Researcher: A tryptophan sits on a strand beside the loops of this site, on a Rieske 2Fe-2S domain-containing protein from Streptomyces. The binder is a helical minibinder of 66 residues.

Target sequence: MSSEYTRERKRHVVFALDELAPGTSRVAELGRRRILVVRDENGALHALSNLCPHQGGPLSGGSVERMWEADRPGEHRRSASRTVAVCPWHNFETDVSTGCSVWEPRPLRAATYRAEVEDGDVVVYV

Starting binder: GYEESIKFYLRRIINLVEEMDPEDKIVKKGFDEVVKRIKNEKDPKEIERYLKFNAVQFQKYLEEQQ

Modelled complex:
Amino acid sequence: MSSEYTRERKRHVVFALDELAPGTSRVAELGRRRILVVRDENGALHALSNLCPHQGGPLSGGSVERMWEADRPGEHRRSASRTVAVCPWHNFETDVSTGCSVWEPRPLRAATYRAEVEDGDVVVYV
Amino acid sequence: GYEESIKFYLRRIINLVEEMDPEDKIVKKGFDEVVKRIKNEKDPKEIERYLKFNAVQFQKYLEEQQ
């Protein structure tokens, strides 16, 4: 009970799951907040602020992609498990599960939120 | 524009490579891939993303040698 008083999270049904294909994202407008809801290529849901932590660009205007990985310099391959949102303004990449910037000398973080499937709907706790 | 960011990250990769063993085959092959990607990729957004990502990978490799 006491931990609930420090978390002001409310349940929102935002859209049906079948409206969000794997590997895509869609913005949910919750009052004045804009939440980017991502369904990654493995089907997992993520929710984060639509506001790019770099300079406030709209993540919904960009893309979601599997994160790049490399074993050696010059290489690149796609992660099996990690997904980034790529901001359309400056190519700023944000890990959708943690909200953390990737490939940046100064780390930045977007707010993240719980997202689940309930009775065939995407539900976000904000 | 991506031109200034592209120049910045390419210069950084060159500087990192110059701090490494010139006979290191992993570094040599890695830099050849950087040159190949720049020549073959037409979208400056994708060039910038690749260079930023690989500046990190070259930095990590240099740190592992020390």

Modeller: That is the target's W68. Every structure and outcome here is a computed prediction, not a measurement. Each trial mutates the baseline, the best binder so far.

Researcher: The binder's F53 packs against target W68, E69, A70, H76 and W103. Is binding preserved with F53->K?

Modeller: No, predicted binding falls sharply, and no reliable bound structure emerges. A flexible, charged lysine is probably a poor substitute for a flat, nonpolar ring among these aromatics.

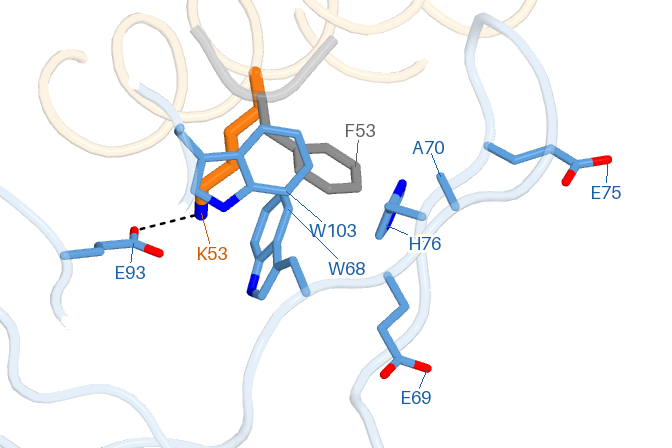
F53->K near target W68, H76 and W103, with the old side chain gray, the new one orange and target residues blue. Only one of the repeated predictions is pictured each time, with dashes for its possible hydrogen bonds; the discussion ignores those that don't recur across predictions.

Researcher: I only have budget for improvements. Does F53->M with N54->L qualify? N54 hydrogen-bonds to the target's G74 backbone.

Modeller: It doesn't; predicted binding drops steeply, again without a trustworthy placement. Methionine lacks the ring and leucine's side chain cannot hydrogen-bond, so either could be responsible.

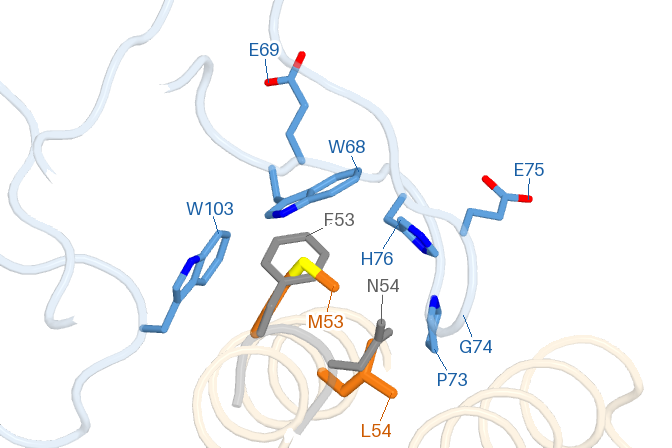
F53->M and N54->L near target W68, G74 and W103.

Researcher: E33 rests on target G74, and F58 on target P73. Following E33->D and F58->N, how does the binder compare?

Modeller: It is predicted to bind worse. Both keep their partners, but binder I26 leaves P73, and binder Y2 and E48 lose target N91. Shorter polar side chains may support this loop less well.

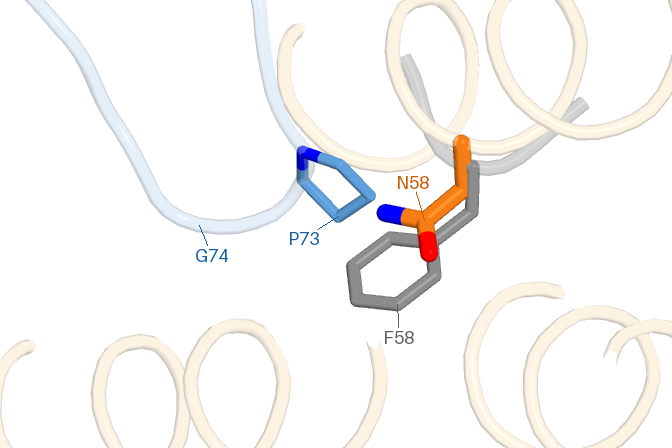
F58->N beside target P73 and G74.

Researcher: E48 hydrogen-bonds to target N91, and N54 to the G74 backbone. Is binding preserved with E48->R and N54->Q?

Modeller: Preserved and improved, in the prediction, so this becomes the baseline. The longer Q54 bonds to the backbones of both target G74 and E75, and R48 to that of target H90. Binder Y2, K45 and E46 also gain hydrogen bonds, while Y50 loses one. The added backbone bonds may help, but neither mutation is isolated.

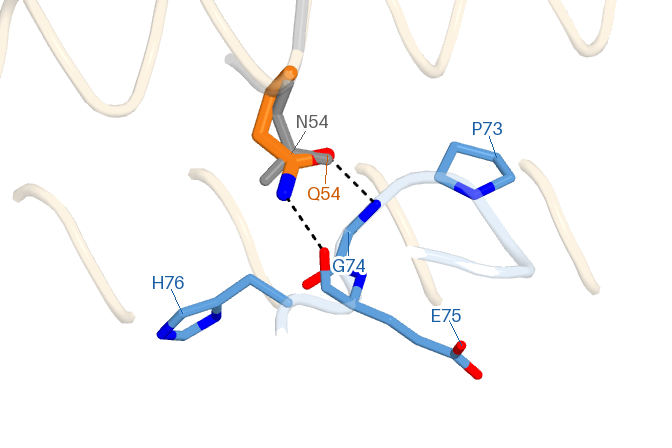
N54->Q beside target G74 and E75.

Researcher: R37 hydrogen-bonds to target H76 and packs against it. Does R37->F earn a place in my budget?

Modeller: It doesn't; predicted binding is flat, and the baseline stays. Phenylalanine keeps the packing without the bond, suggesting that bond is dispensable.

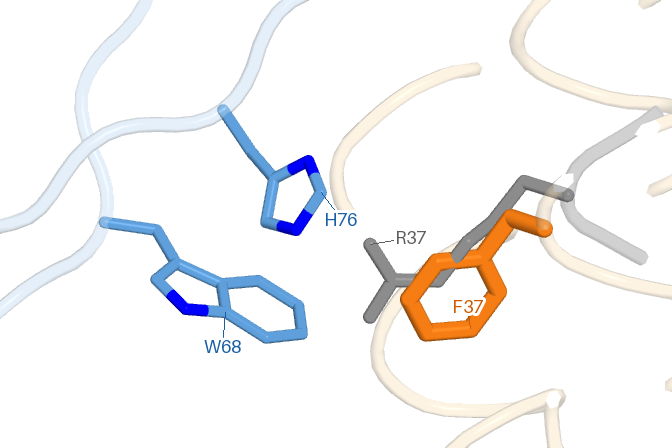
R37->F near target W68 and H76.

Researcher: V34 grazes target G74, E46 hydrogen-bonds to target N91, and Y50 lies against target W68 and H76. How does V34->A, E46->A and Y50->H compare?

Modeller: Predicted binding is weaker. A34, A46 and H50 only brush G74, N91 and H76 respectively, and binder R49 also comes off W68. Thinner coverage of that tryptophan may contribute.

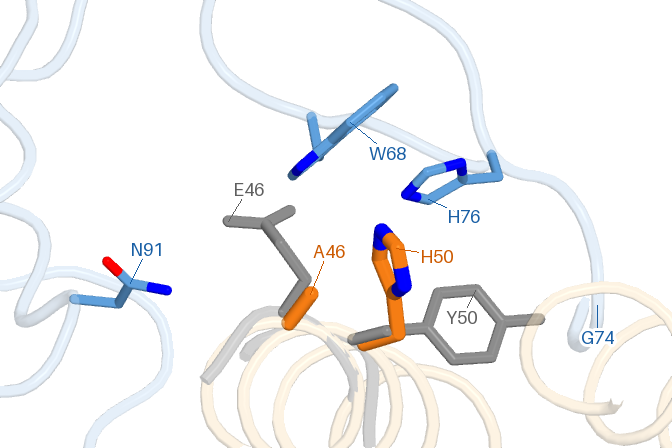
Y50->H and E46->A near target W68, H76 and N91.

Researcher: From those same E46 and Y50 contacts, plus F58 on target P73, is binding preserved with E46->M, Y50->M and F58->N?

Modeller: No, it's predicted to be reduced. Both methionines pack against W68, but N58 hardly reaches P73 and binder Q54 loses its bond to E75. F58->N has now appeared in two weaker variants, hinting that the proline favors a ring beside it.

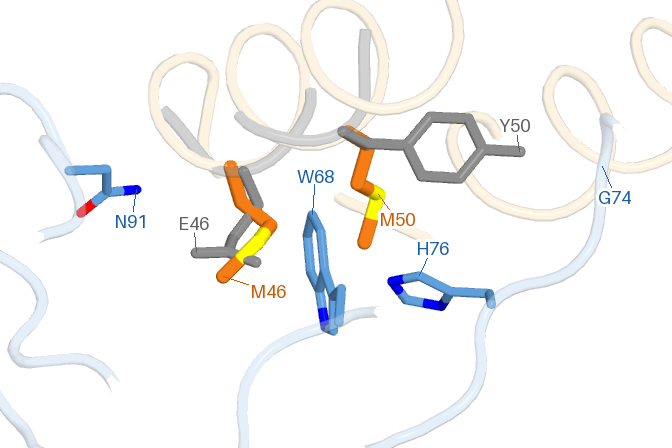
Y50->M and E46->M near target W68, H76 and N91.

Researcher: I26 covers target R72 and P73, E46 bonds to N91, and F53 sits among the target's aromatics. Does I26->S, E46->D and F53->Y qualify as an improvement?

Modeller: It doesn't; modelled binding falls a long way. D46 keeps its bond, and Y53 keeps most of the packing while bonding to the backbones of target E69 and A70. S26 only skims R72. Lost loop packing or an awkward hydroxyl could each be costly, despite the new bonds.

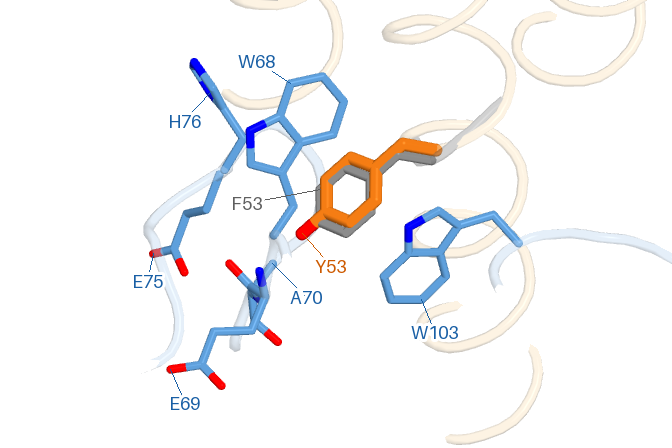
F53->Y near target W68, E69, A70 and W103.

Researcher: R49 forms salt bridges with target E65 and E93 and packs against W68 and V86, close to the target's positive R78. How does R49->L compare?

Modeller: It is predicted to bind far worse. Leucine touches target V86, N91 and E93 but cannot pair with the glutamates, and nearby hydrogen bonds disappear too. Those salt bridges apparently outweigh any repulsion from R78.

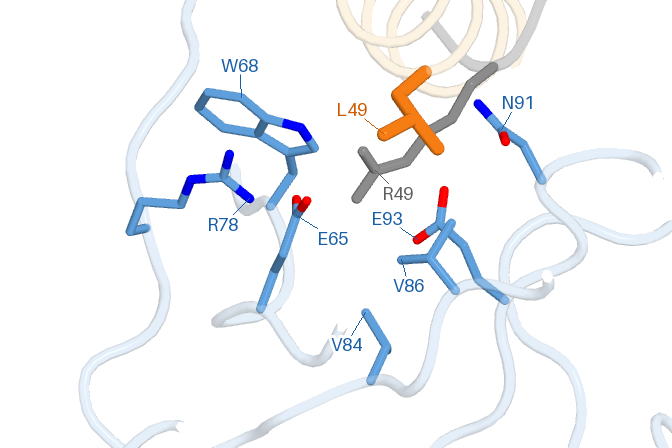
R49->L near target E65, V86 and E93.

Researcher: Y50 lies on target W68 and H76, Q57 on A70, and F58 on P73. Is binding preserved with Y50->W, Q57->L and F58->L?

Modeller: No, the prediction is weaker. All keep their partners and L57 adds P73, yet binder I26 loses P73, and binder Y2 and R37 lose hydrogen bonds. The new shapes may shift how the binder sits.

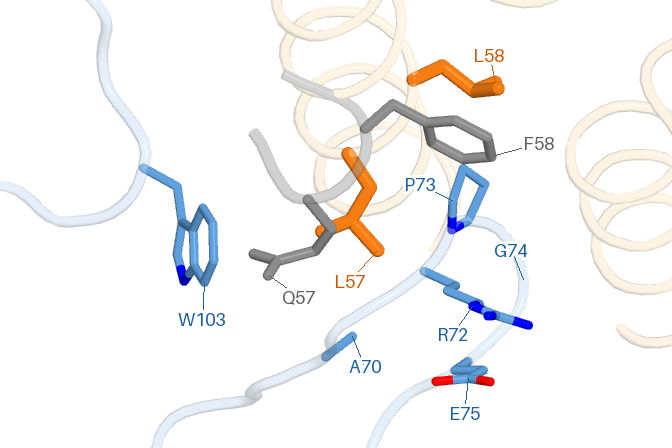
Q57->L and F58->L near target A70 and P73.

Researcher: E33 touches target G74, F53 contacts the aromatic cluster, and Q54 bonds to the target's loop backbone. Is E33->R, F53->N and Q54->E worth my budget?

Modeller: It isn't; predicted binding is much weaker, with no dependable bound structure. Losing the ring is a likely cause, as with lysine, though glutamate also cannot donate hydrogen bonds as glutamine does.

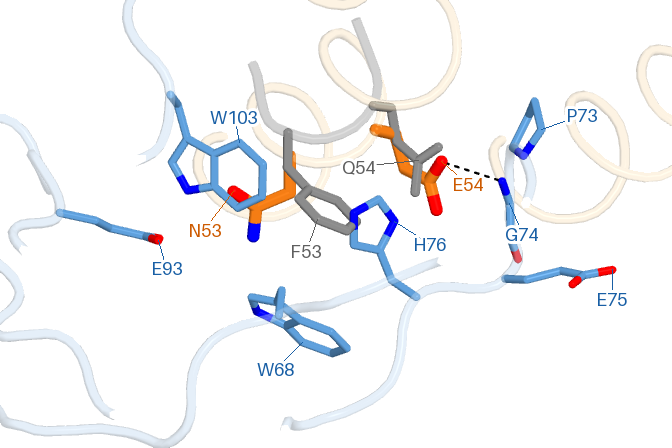
F53->N and Q54->E near target W68, G74 and E75.

Researcher: V27 has no lasting target contact, E33 rests on G74, and R48 bonds to the H90 backbone. How does V27->A, E33->L and R48->E compare?

Modeller: It is predicted to bind better and becomes the baseline. A27 still makes no steady contact, L33 packs against G74, the restored E48 grazes N91, and binder Y50 regains its bond to the G74 backbone. An uncharged leucine may suit the glycine, though the credit can't be assigned. R48 seems unnecessary.

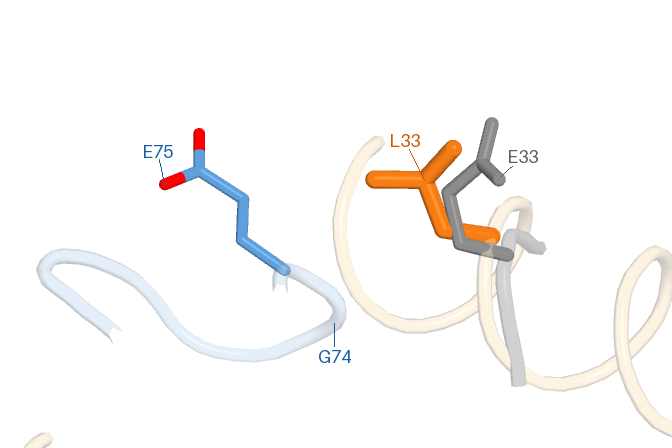
E33->L beside target G74 and E75.

Researcher: Y2 brushes target W89, H90 and N91. K45 packs on N91 and bonds to it through the backbone, while Y50 bonds to G74 and touches H76. Is binding preserved with Y2->Q, K45->S and Y50->S?

Modeller: Yes, essentially preserved in the prediction, and the baseline stays. Q2 loses contact, while S45 hydrogen-bonds to N91 and S50 to H76. Small polar side chains seem sufficient here.

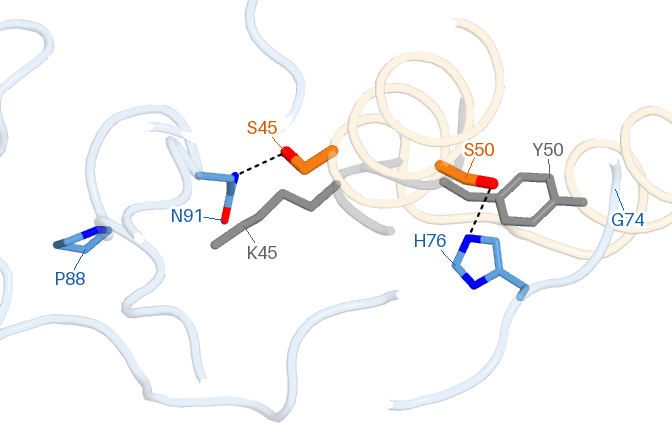
Y50->S and K45->S near target H76 and N91.

Researcher: K52 pairs with target E104 and packs on W103, which F53 also touches. Does K52->R with F53->L qualify for my budget?

Modeller: It doesn't; predicted binding goes down. R52 keeps both partners and adds a salt bridge to target E93 and a bond to the N91 backbone. L53 retains W68, E69 and W103 but loses A70 and H76, so incomplete filling may outweigh those additions.

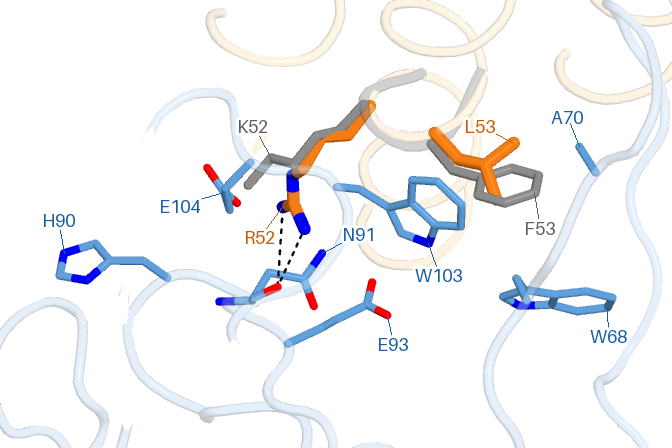
F53->L and K52->R near target W68, E93, W103 and E104.

Researcher: G30 skims target P73 and G74, Q57 touches A70, and Y61 lies on P73. How does G30->L, Q57->L and Y61->R compare?

Modeller: It is predicted to bind much worse. All three pack on P73, and L30 also on target R72, but binder I26 loses both and L57 leaves A70. Bulk replacing the glycine may crowd the loop, though the other mutations could matter too.

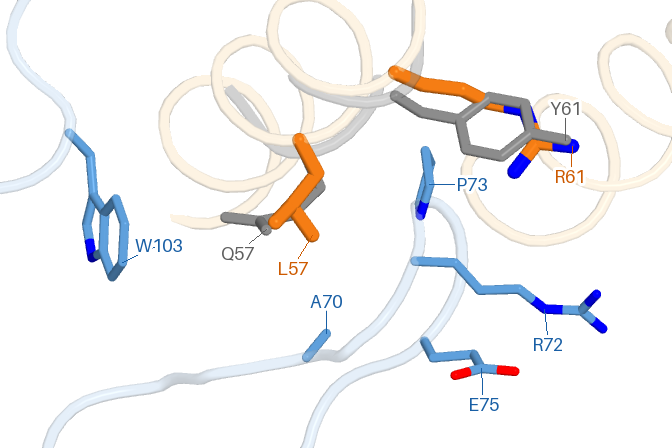
Q57->L and Y61->R near target A70 and P73.

Researcher: Y50 still bonds to the target's G74 backbone and touches H76. Is binding preserved with Y50->S alone?

Modeller: Yes, predicted binding is about level, so the baseline stands. Serine hydrogen-bonds to H76, and binder R37 and Q54 now pack against that histidine, perhaps compensating for the missing ring.

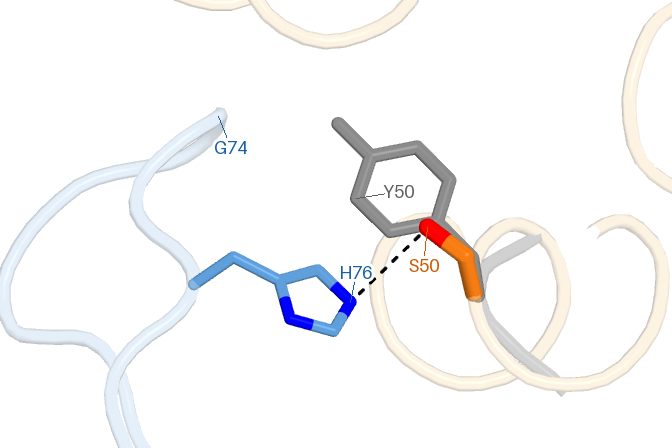
Y50->S beside target G74 and H76.

Researcher: R37 bonds to target H76, R49 pairs with E65 and E93, and F53 sits against W68 and W103. Does R37->Q, R49->Y and F53->R qualify as an improvement?

Modeller: It doesn't; computed binding drops heavily. Q37 hardly meets H76, Y49 bonds to N91, and R53 pairs with E93, keeping only W68 of its old partners. Binder K52 also loses its salt bridge. Ring and charge apparently cannot trade places.

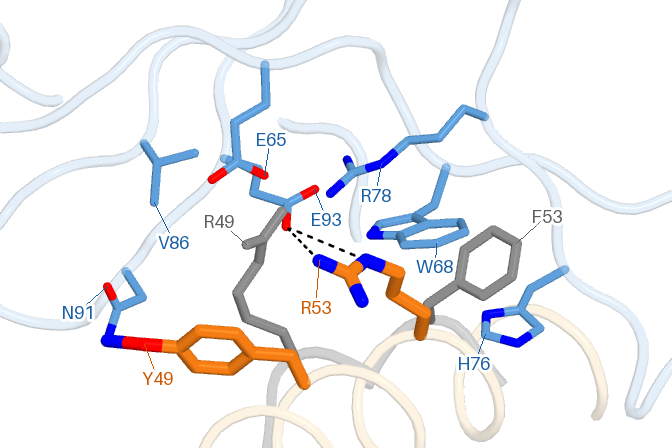
F53->R and R49->Y near target E65, W68 and E93.

Researcher: In this baseline, E46 has no consistent target contact. How does E46->I compare?

Modeller: It is predicted to bind better and is carried forward. Isoleucine only brushes target W68, so contacts explain little. Removing a negative charge near the target's E65 might help.

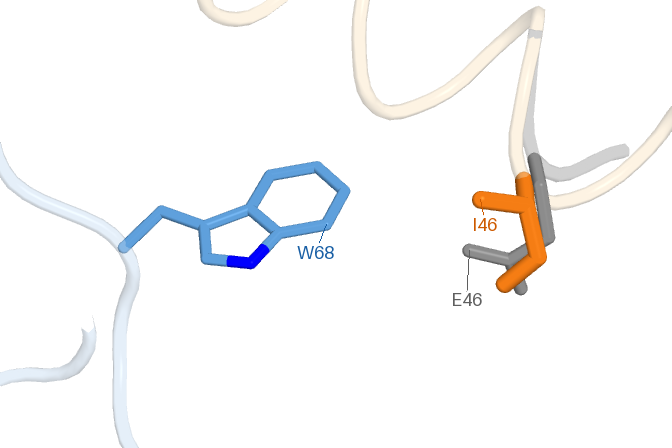
E46->I beside target W68.

Researcher: Which design is best overall?

Modeller: That one, predicted to bind far better than the start, with a confidently modelled interface. It carries V27->A, E33->L, E46->I and N54->Q.

Final binder: GYEESIKFYLRRIINLVEEMDPEDKIAKKGFDLVVKRIKNEKDPKIIERYLKFQAVQFQKYLEEQQ

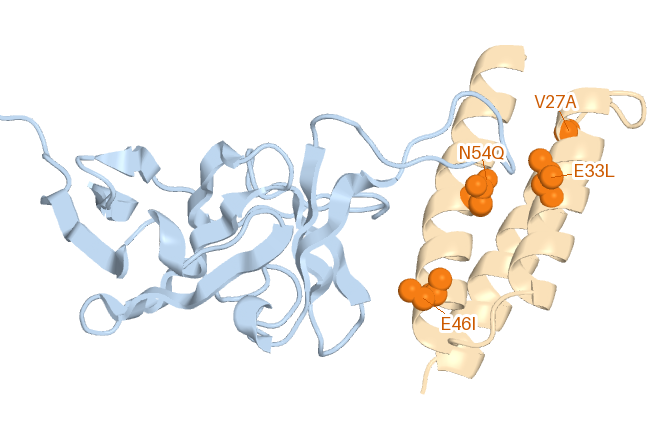
The final complex, with the target pale blue, the binder pale orange and side chains differing from the start as orange spheres.

Researcher: What does this target want from a binder?

Modeller: The predictions favor two anchors on the binder's third helix: phenylalanine at 53, among target W68, H76 and W103, and arginine at 49, pairing with target E65 and E93. Every variant replacing either fares worse. Beside them, binder K52 pairs with target E104.

Along the target's loop from R72 to E75, they favor hydrogen-bond donation from Q54 and packing from I26, L33, F58 and Y61, although that evidence comes from combined mutations. Isoleucine is preferred to glutamate at binder position 46, while 2, 37, 45 and 50 tolerate some change.

They argue against charge at 53, a neutral residue at 49 and, less certainly, small polar residues at 26 or 58 and bulk at 30. New contacts seem a poor trade when they disturb the anchors or the packing around target P73.